Mutations in a minibinder modelled against ribonuclease VapC

The target was a bacterial VapC ribonuclease, a member of a family known as the toxins of toxin-antitoxin systems. Its site comprised a hydrophobic patch of helical residues (Trp12, Tyr15, Phe16, Leu31, Leu58, Leu59, Leu63 and Val65), bordered by polar side chains and the loop residues Pro19, Glu20, Glu34 and Leu66. All structures and outcomes described here were computed rather than measured.

Target sequence: MNKRILVDTSIWVEYFNRPESEYAQRLAEFLEMEAVCVTGIILAELLQGAKTDAEFELLRKNLKVLPLLKESEKTWEKVGKLSFELQRKGTVIPLTDCLIAVLAQENNCQVFTLHNHFTHVPQLEII

Starting binder sequence: GEEEEDDESYFRLLLFFIKIQLPSAIDFLRSKGADEEFIEELVEAVEGGDVDGREAFSEYFSIFFKAVREIEERD

This is the structural model for those sequences.
Amino acid sequence: MNKRILVDTSIWVEYFNRPESEYAQRLAEFLEMEAVCVTGIILAELLQGAKTDAEFELLRKNLKVLPLLKESEKTWEKVGKLSFELQRKGTVIPLTDCLIAVLAQENNCQVFTLHNHFTHVPQLEII
Amino acid sequence: GEEEEDDESYFRLLLFFIKIQLPSAIDFLRSKGADEEFIEELVEAVEGGDVDGREAFSEYFSIFFKAVREIEERD
């Protein structure tokens, strides 16, 4: 099974800032395997982190090469439902992370993340 | 190979990923007293011409992890 790995922003930040970390090393391996995908919200989060116009353009041009998981109207309904159900269990997760989780579920992706709150999402493979 | 054109974009992406990481990698190695030869080799892997991006990517991490291992062995 060649599952793609949805890498959230927390891991990308590790890769850029702490190349010696285990997380950065694992991301490098996944990149070499061509296993990495992104979402629109992850792309936006990375772009908003750019410090100069030049850095923004380099990120924009290069990150477009990665496979992008696309949401549908049904995706947003599932996001609302996931957030609603988690809140009733006492867990508040940012709506953007609910979107990442739902897109991973829809596309059978593993999620590579530093955030423990993804462990509260049922039927999600976290690595 | 006959399927080379799709790979060109990904090769450039891999090269981009080591290029954007390089300043942090250098800072880390210098902060730990790594041999400057490792830093010179990392820079050459990133900037040393238009070799296959996969090859540059693999070379970069081979150099970096070797440097990290040598730092750890001094402890």

The 75-residue binder faced the site with its first and third helices. Every mutation below was in the binder, and each mutant was compared with the reference, the best design up to that point, beginning with the starting design.

The double mutant I18E/F28V had a much weaker modelled interaction and could not be placed reliably on the target. In the reference, Ile18 of the first helix grazed target Tyr15, and Phe28 lay against target Glu20. The cost may have come from a charge near the aromatic ring, from the shorter reach of valine, or from both.

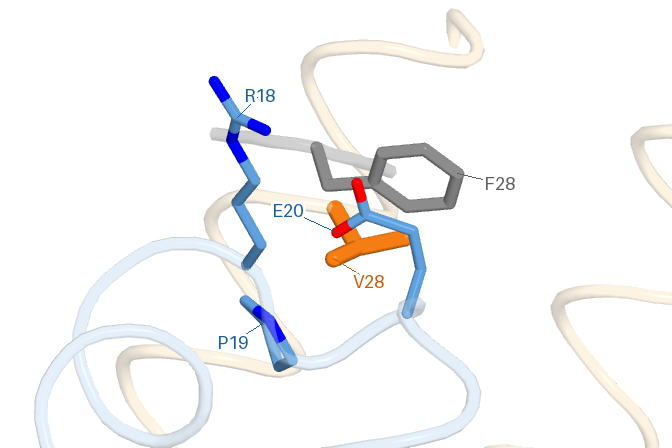
F28V overlaid on the reference pose near target Arg18, Pro19 and Glu20, with the old side chain gray, the new one orange and target residues blue. These views use one predicted model apiece and draw its polar contacts as dashes; a bond that most other predictions lack is treated as absent in the text.

Q21I with R54V also weakened the modelled interaction greatly, leaving no dependable pose. Gln21 in the first helix had hydrogen-bonded to the backbone of target Tyr15, while Arg54 in the third formed a salt bridge with target Glu34. Neither hydrocarbon replacement could supply such bonds.

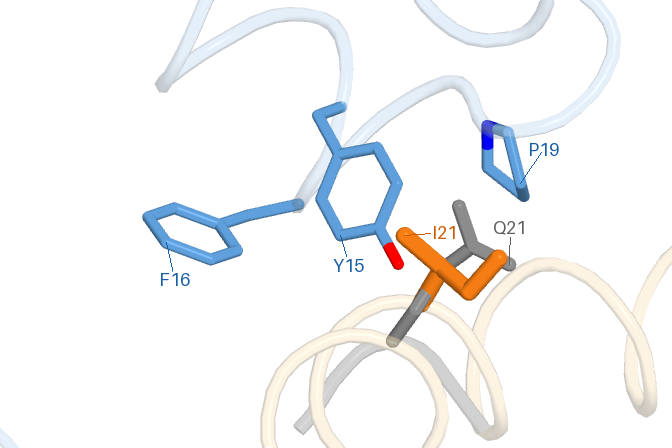
Q21I overlaid on the reference pose, with target Tyr15, Phe16 and Pro19.

With F16E and S24E, both in the first helix, the modelled interaction was far weaker and the binder's position uncertain. Binder Phe16 had covered target Leu58, Leu59 and Asn62, and Ser24 had hydrogen-bonded to the backbone of target Phe16. A carboxylate is probably ill-suited to the leucine surface, and it cannot donate serine's hydrogen bond.

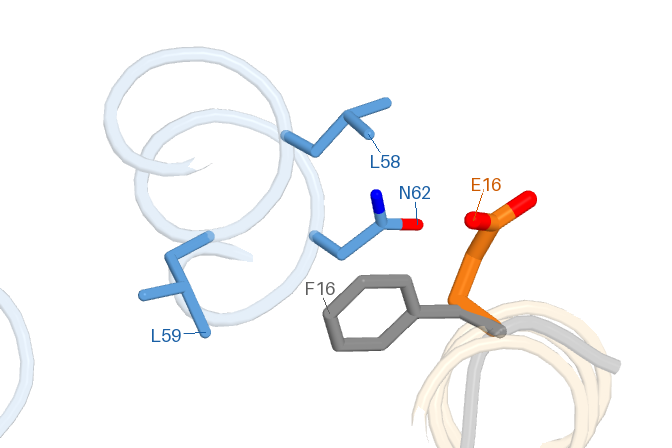
F16E overlaid on the reference pose, with target Leu58, Leu59 and Asn62.

F65Y left the modelled interaction essentially unchanged and was not adopted. The ring at this third-helix position still rested on target Gln25, and the new hydroxyl bonded to the backbone of target Pro19. That bond may have done little more than replace one with water.

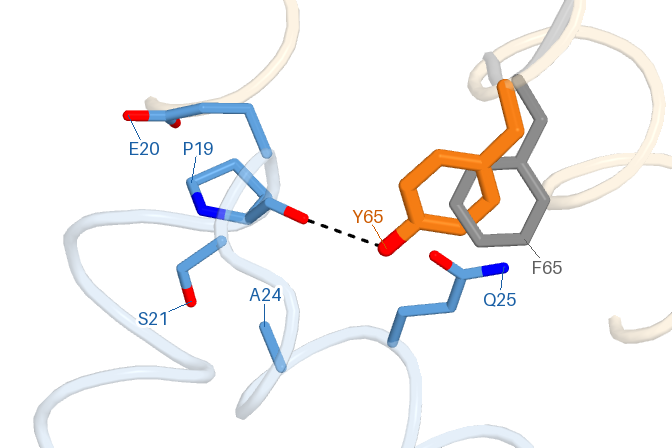
F65Y with target Pro19, Glu20 and Gln25.

The neighbouring mutation F64V made the modelled interaction much weaker. Phe64 had lain across target Pro19 and Glu20, whereas the mutant had no trustworthy placement. Aromatic rings stack well on proline, and valine, which is shorter and less favorable in a helix, was probably a poor substitute.

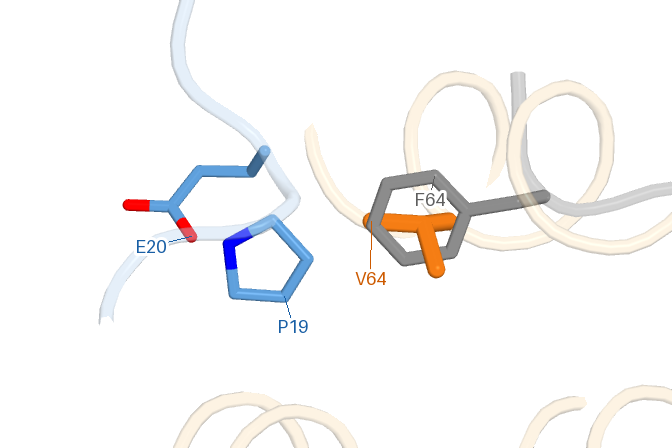
F64V with target Pro19 and Glu20.

Combining Y10F and F16W in the first helix gave a far weaker modelled interaction and an uncertain pose. Phenylalanine lacks the hydroxyl with which Tyr10 had bonded to the backbone of target Leu31, and tryptophan may have been too bulky beside target Leu58 and Leu59. The two effects could not be separated.

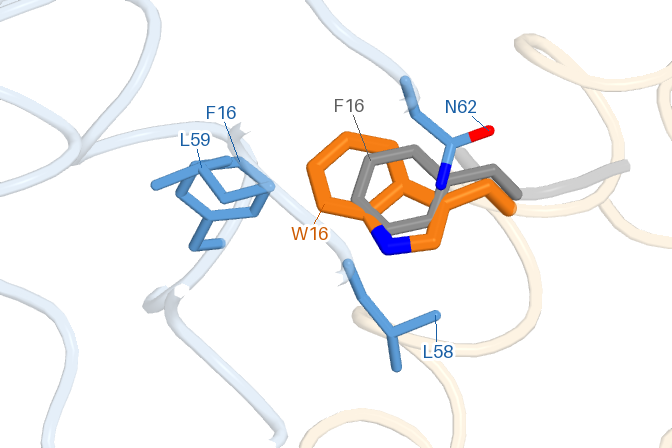
F16W with target Phe16, Leu58, Leu59 and Asn62.

Q21A alone sharply weakened the modelled interaction. Alanine still touched target Tyr15 but lost the hydrogen bond to its backbone and the contact with target Pro19. New contacts, from binder Phe17 to target Phe16 and from binder Ser58 to target Glu32, did not compensate. Glutamine's reach and amide therefore seemed important, consistent with the earlier mutant containing Q21I.

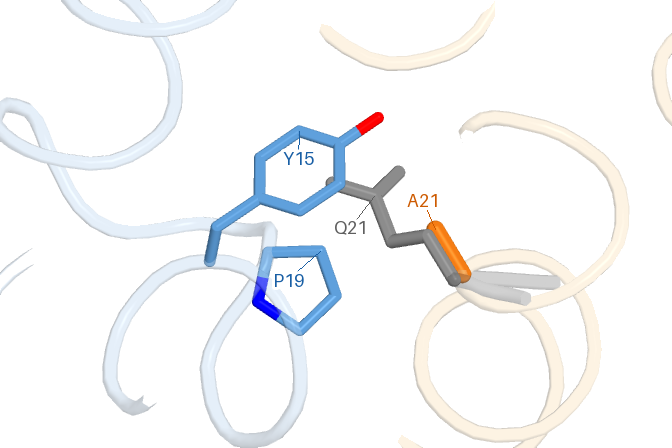
Q21A with target Tyr15 and Pro19.

The modelled interaction was also much weaker with L13R, for which no reliable complex emerged. Leu13 of the first helix had nestled against target Asn62, Val65 and Leu66. Arginine probably brought a long, charged side chain into a space suited to a compact hydrophobic one.

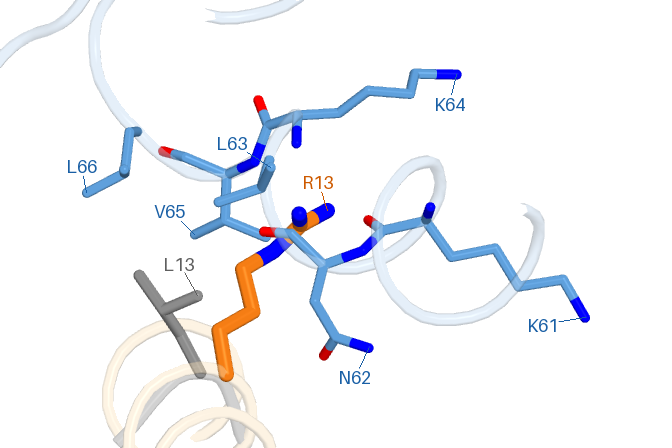
L13R overlaid on the reference pose, with target Asn62, Val65 and Leu66.

F17Q greatly weakened the modelled interaction and left the pose unresolved. Binder Phe17, in the first helix, had sat among target Trp12, Tyr15, Leu31 and Leu63. Burying an amide in this largely nonpolar pocket would be expected to strip it of water with little in return.

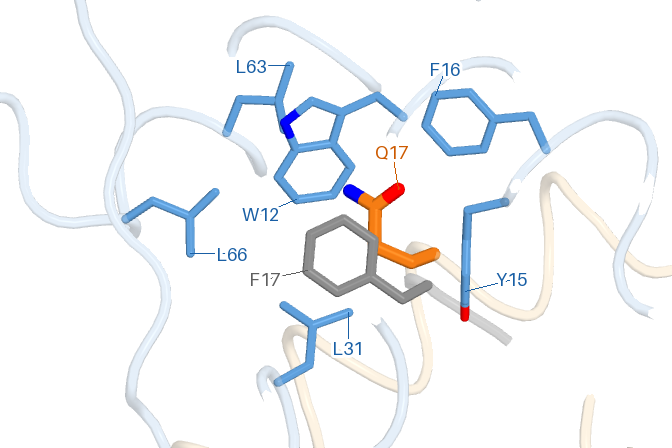
F17Q overlaid on the reference pose, with target Trp12, Tyr15, Leu31 and Leu63.

For F16P, the modelled interaction was far weaker and no credible arrangement was found. Proline removed the ring that had covered target Leu58 and Leu59, but it also lacks the backbone NH that sustains a helix. The loss could thus have reflected a distorted first helix as much as missing contact.

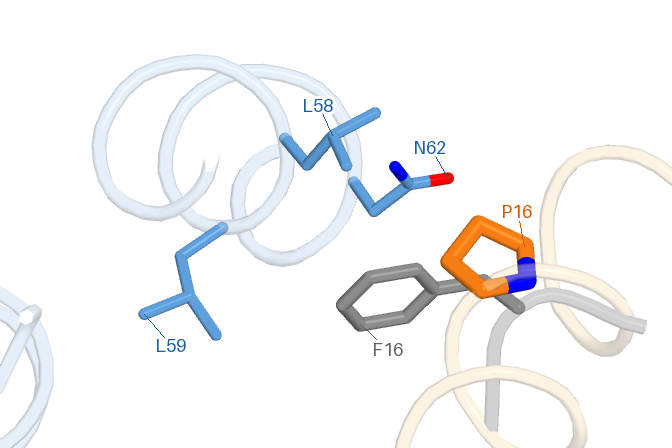
F16P overlaid on the reference pose, with target Leu58, Leu59 and Asn62.

S9I produced a much weaker modelled interaction, again without a settled pose. Ser9, early in the first helix, had only brushed target Val65. Isoleucine might seem a natural partner for valine, and the contacts did not explain the result.

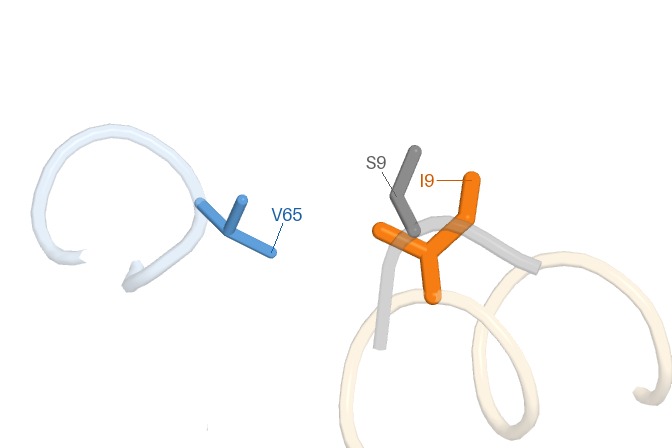
S9I overlaid on the reference pose, with target Val65.

L14F weakened the modelled interaction. At this first-helix position, leucine had touched target Leu31, whereas phenylalanine met target Glu32. Binder Ser58 gained a hydrogen bond to that glutamate, but binder Tyr10 lost its bond to target Leu31 and binder Phe17 lost contact with target Leu63. The larger ring appeared to unsettle its neighbours.

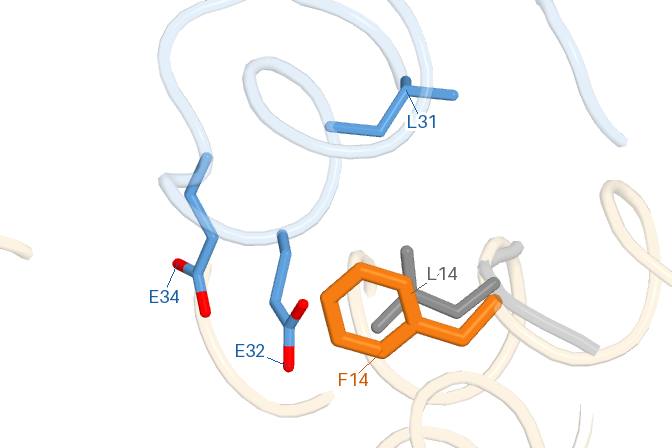
L14F with target Leu31, Glu32 and Glu34.

D7Y together with F16Q made the modelled interaction far weaker, and the binder could not be positioned with confidence. Asp7, in the first helix, had made no consistent target contact. Losing the hydrophobic ring beside target Leu58 and Leu59 was the likelier cause, although neither mutation was tested alone.

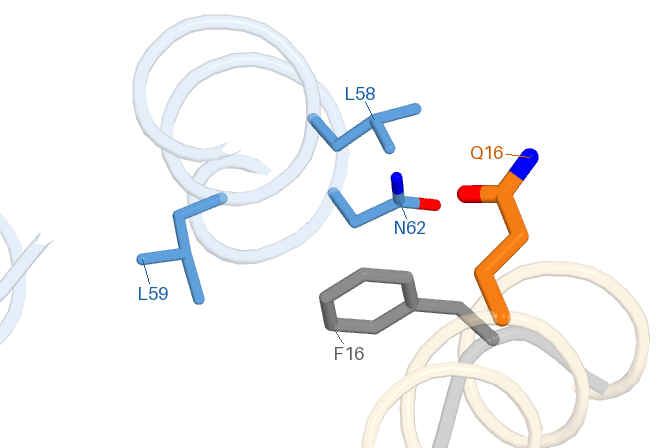
F16Q overlaid on the reference pose, with target Leu58, Leu59 and Asn62.

The pair F17W/F61I gave a weaker modelled interaction. Tryptophan extended the pocket contacts to target Phe16 and Leu59, and binder Tyr10 and Ser58 also gained contacts. In the third helix, however, isoleucine kept target Ala28 but lost target Tyr15, which Phe61 had touched. Either that loss or crowding by tryptophan could have outweighed the gains.

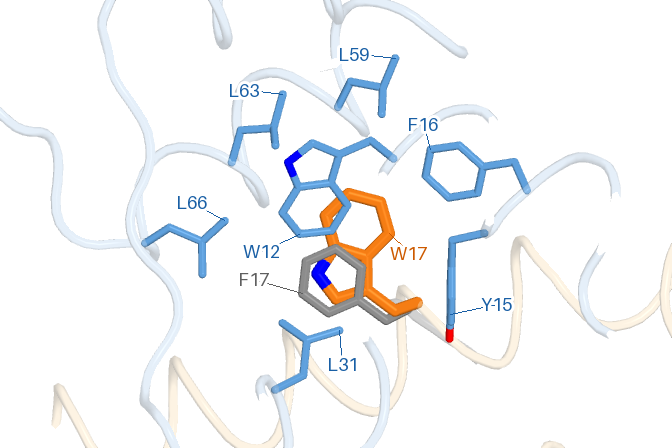
F17W with target Trp12, Tyr15, Phe16, Leu31, Leu59 and Leu63.

With L13F and F28Y, the modelled interaction got weaker. Phe13 kept the leucine's contacts and reached target Leu63, which binder Phe17 no longer touched, while Tyr28 stayed against target Glu20. Competition for space near target Leu63 was plausible, but a cost from the tyrosine could not be excluded.

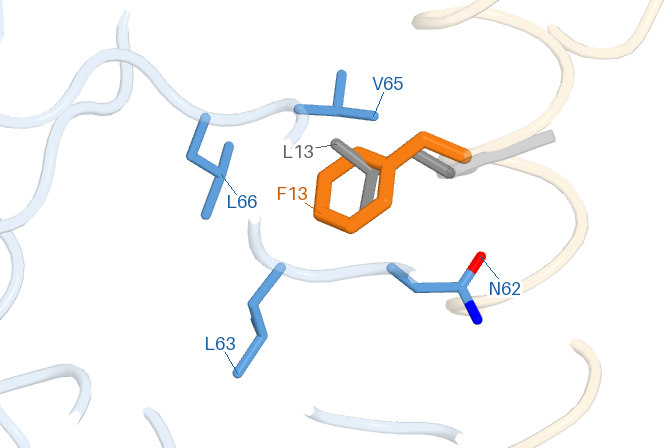
L13F with target Asn62, Leu63, Val65 and Leu66.

F28M made no appreciable difference to the modelled interaction, and the starting design remained the reference. Methionine retained the contact with target Glu20, while binder Phe65 picked up that residue too and binder Tyr10 packed against target Leu31. A long, flexible side chain apparently served as well as a ring here.

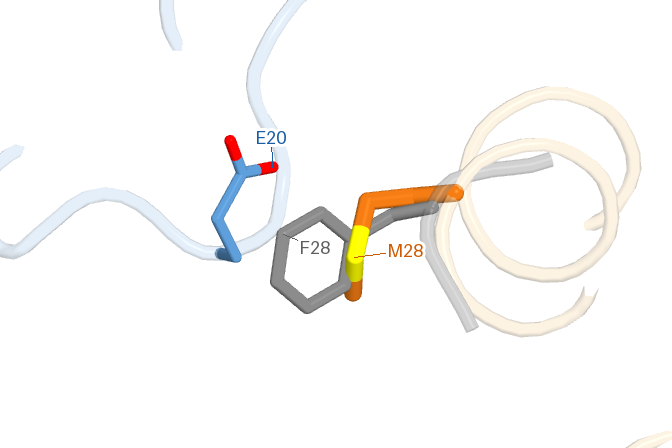
F28M with target Glu20.

S9E strengthened the modelled interaction, and this mutant became the reference. Glutamate rested against target Val65, which serine had scarcely reached. Its unbranched stem may have supplied contact while leaving the charge in water, and it favors helices more than serine or the β-branched isoleucine tried earlier. These differences could explain the opposite outcomes at this position.

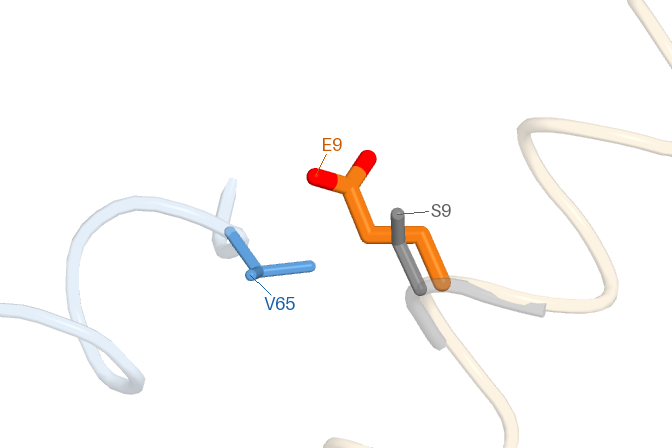
S9E with target Val65.

Adding F17L and F61H made the modelled interaction stronger still, and both were carried forward with S9E. Leu17 kept target Trp12, Tyr15 and Leu31 and gained target Phe16, but gave up target Leu63 and the backbone hydrogen bond to target Tyr15. His61 retained the packing on target Tyr15 and Ala28 and added a hydrogen bond to the tyrosine. Binder Leu14 lost contact with target Leu31. The pocket evidently accepted a smaller hydrophobic residue, and histidine offered both a ring and a polar partner, but the gain could not be assigned to either mutation.

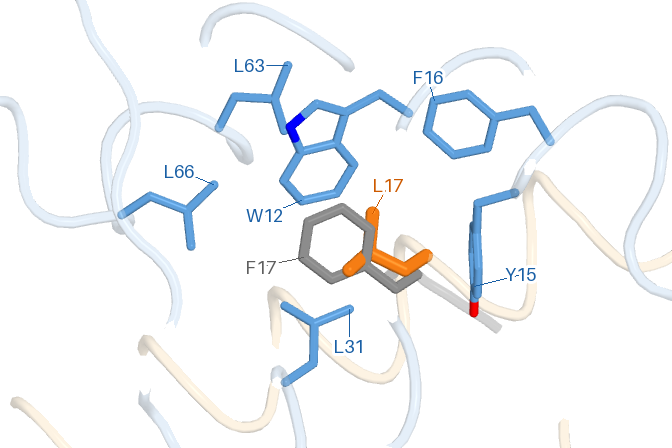
F17L with target Trp12, Tyr15, Phe16, Leu31 and Leu63.

On this new reference, S24M left the modelled interaction about level and was not retained. Methionine still touched target Asn17 and Pro19 but lacked serine's hydrogen bond to the backbone of target Phe16. That bond seemed dispensable, perhaps because the longer side chain compensated through packing.

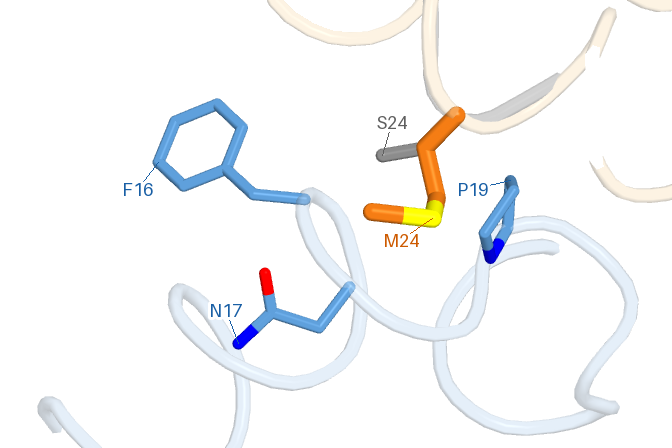
S24M with target Phe16, Asn17 and Pro19.

The best design overall carried S9E, F17L and F61H. Its modelled interaction was stronger than that of the starting design, and its interface was predicted with confidence.

Final binder sequence: GEEEEDDEEYFRLLLFLIKIQLPSAIDFLRSKGADEEFIEELVEAVEGGDVDGREAFSEYHSIFFKAVREIEERD

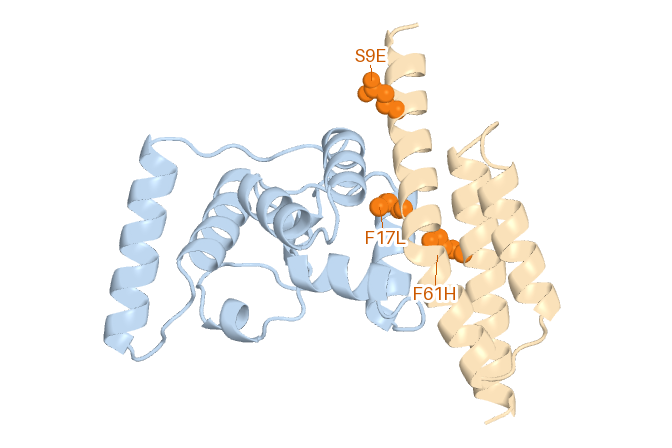
The final complex, with the target pale blue, the binder pale orange and the side chains that differ from the start shown as orange spheres.

Taken together, the predictions favored a closely fitted hydrophobic face on the binder's first helix: leucine at positions 13 and 14, phenylalanine at 16 over target Leu58 and Leu59, and a nonpolar residue at 17 in the pocket by target Trp12 and Tyr15. Leucine at 17 did best, in combination with histidine at 61 bonding to target Tyr15. The predictions also favored glutamine at 21 for the backbone of that tyrosine, an aromatic ring at 64 over target Pro19, and glutamate at 9 beside target Val65. Binder Tyr10 and Arg54 supplied polar contacts to target Leu31 and Glu34, although each was changed only alongside another mutation. Binder Ile20 and Phe57 added packing but were never varied.

Positions 24, 28 and 65 of the binder were more permissive, accepting methionine, methionine and tyrosine, respectively, without predicted gain. The predictions disfavored charged or polar residues on the hydrophobic face, proline within the first helix, isoleucine at 9, and shorter side chains at 21 and 64. Every mutant with a larger aromatic residue at 13, 14, 16 or 17 also had a weaker modelled interaction, though only L14F was tested alone, suggesting that fit mattered more to this site than added bulk.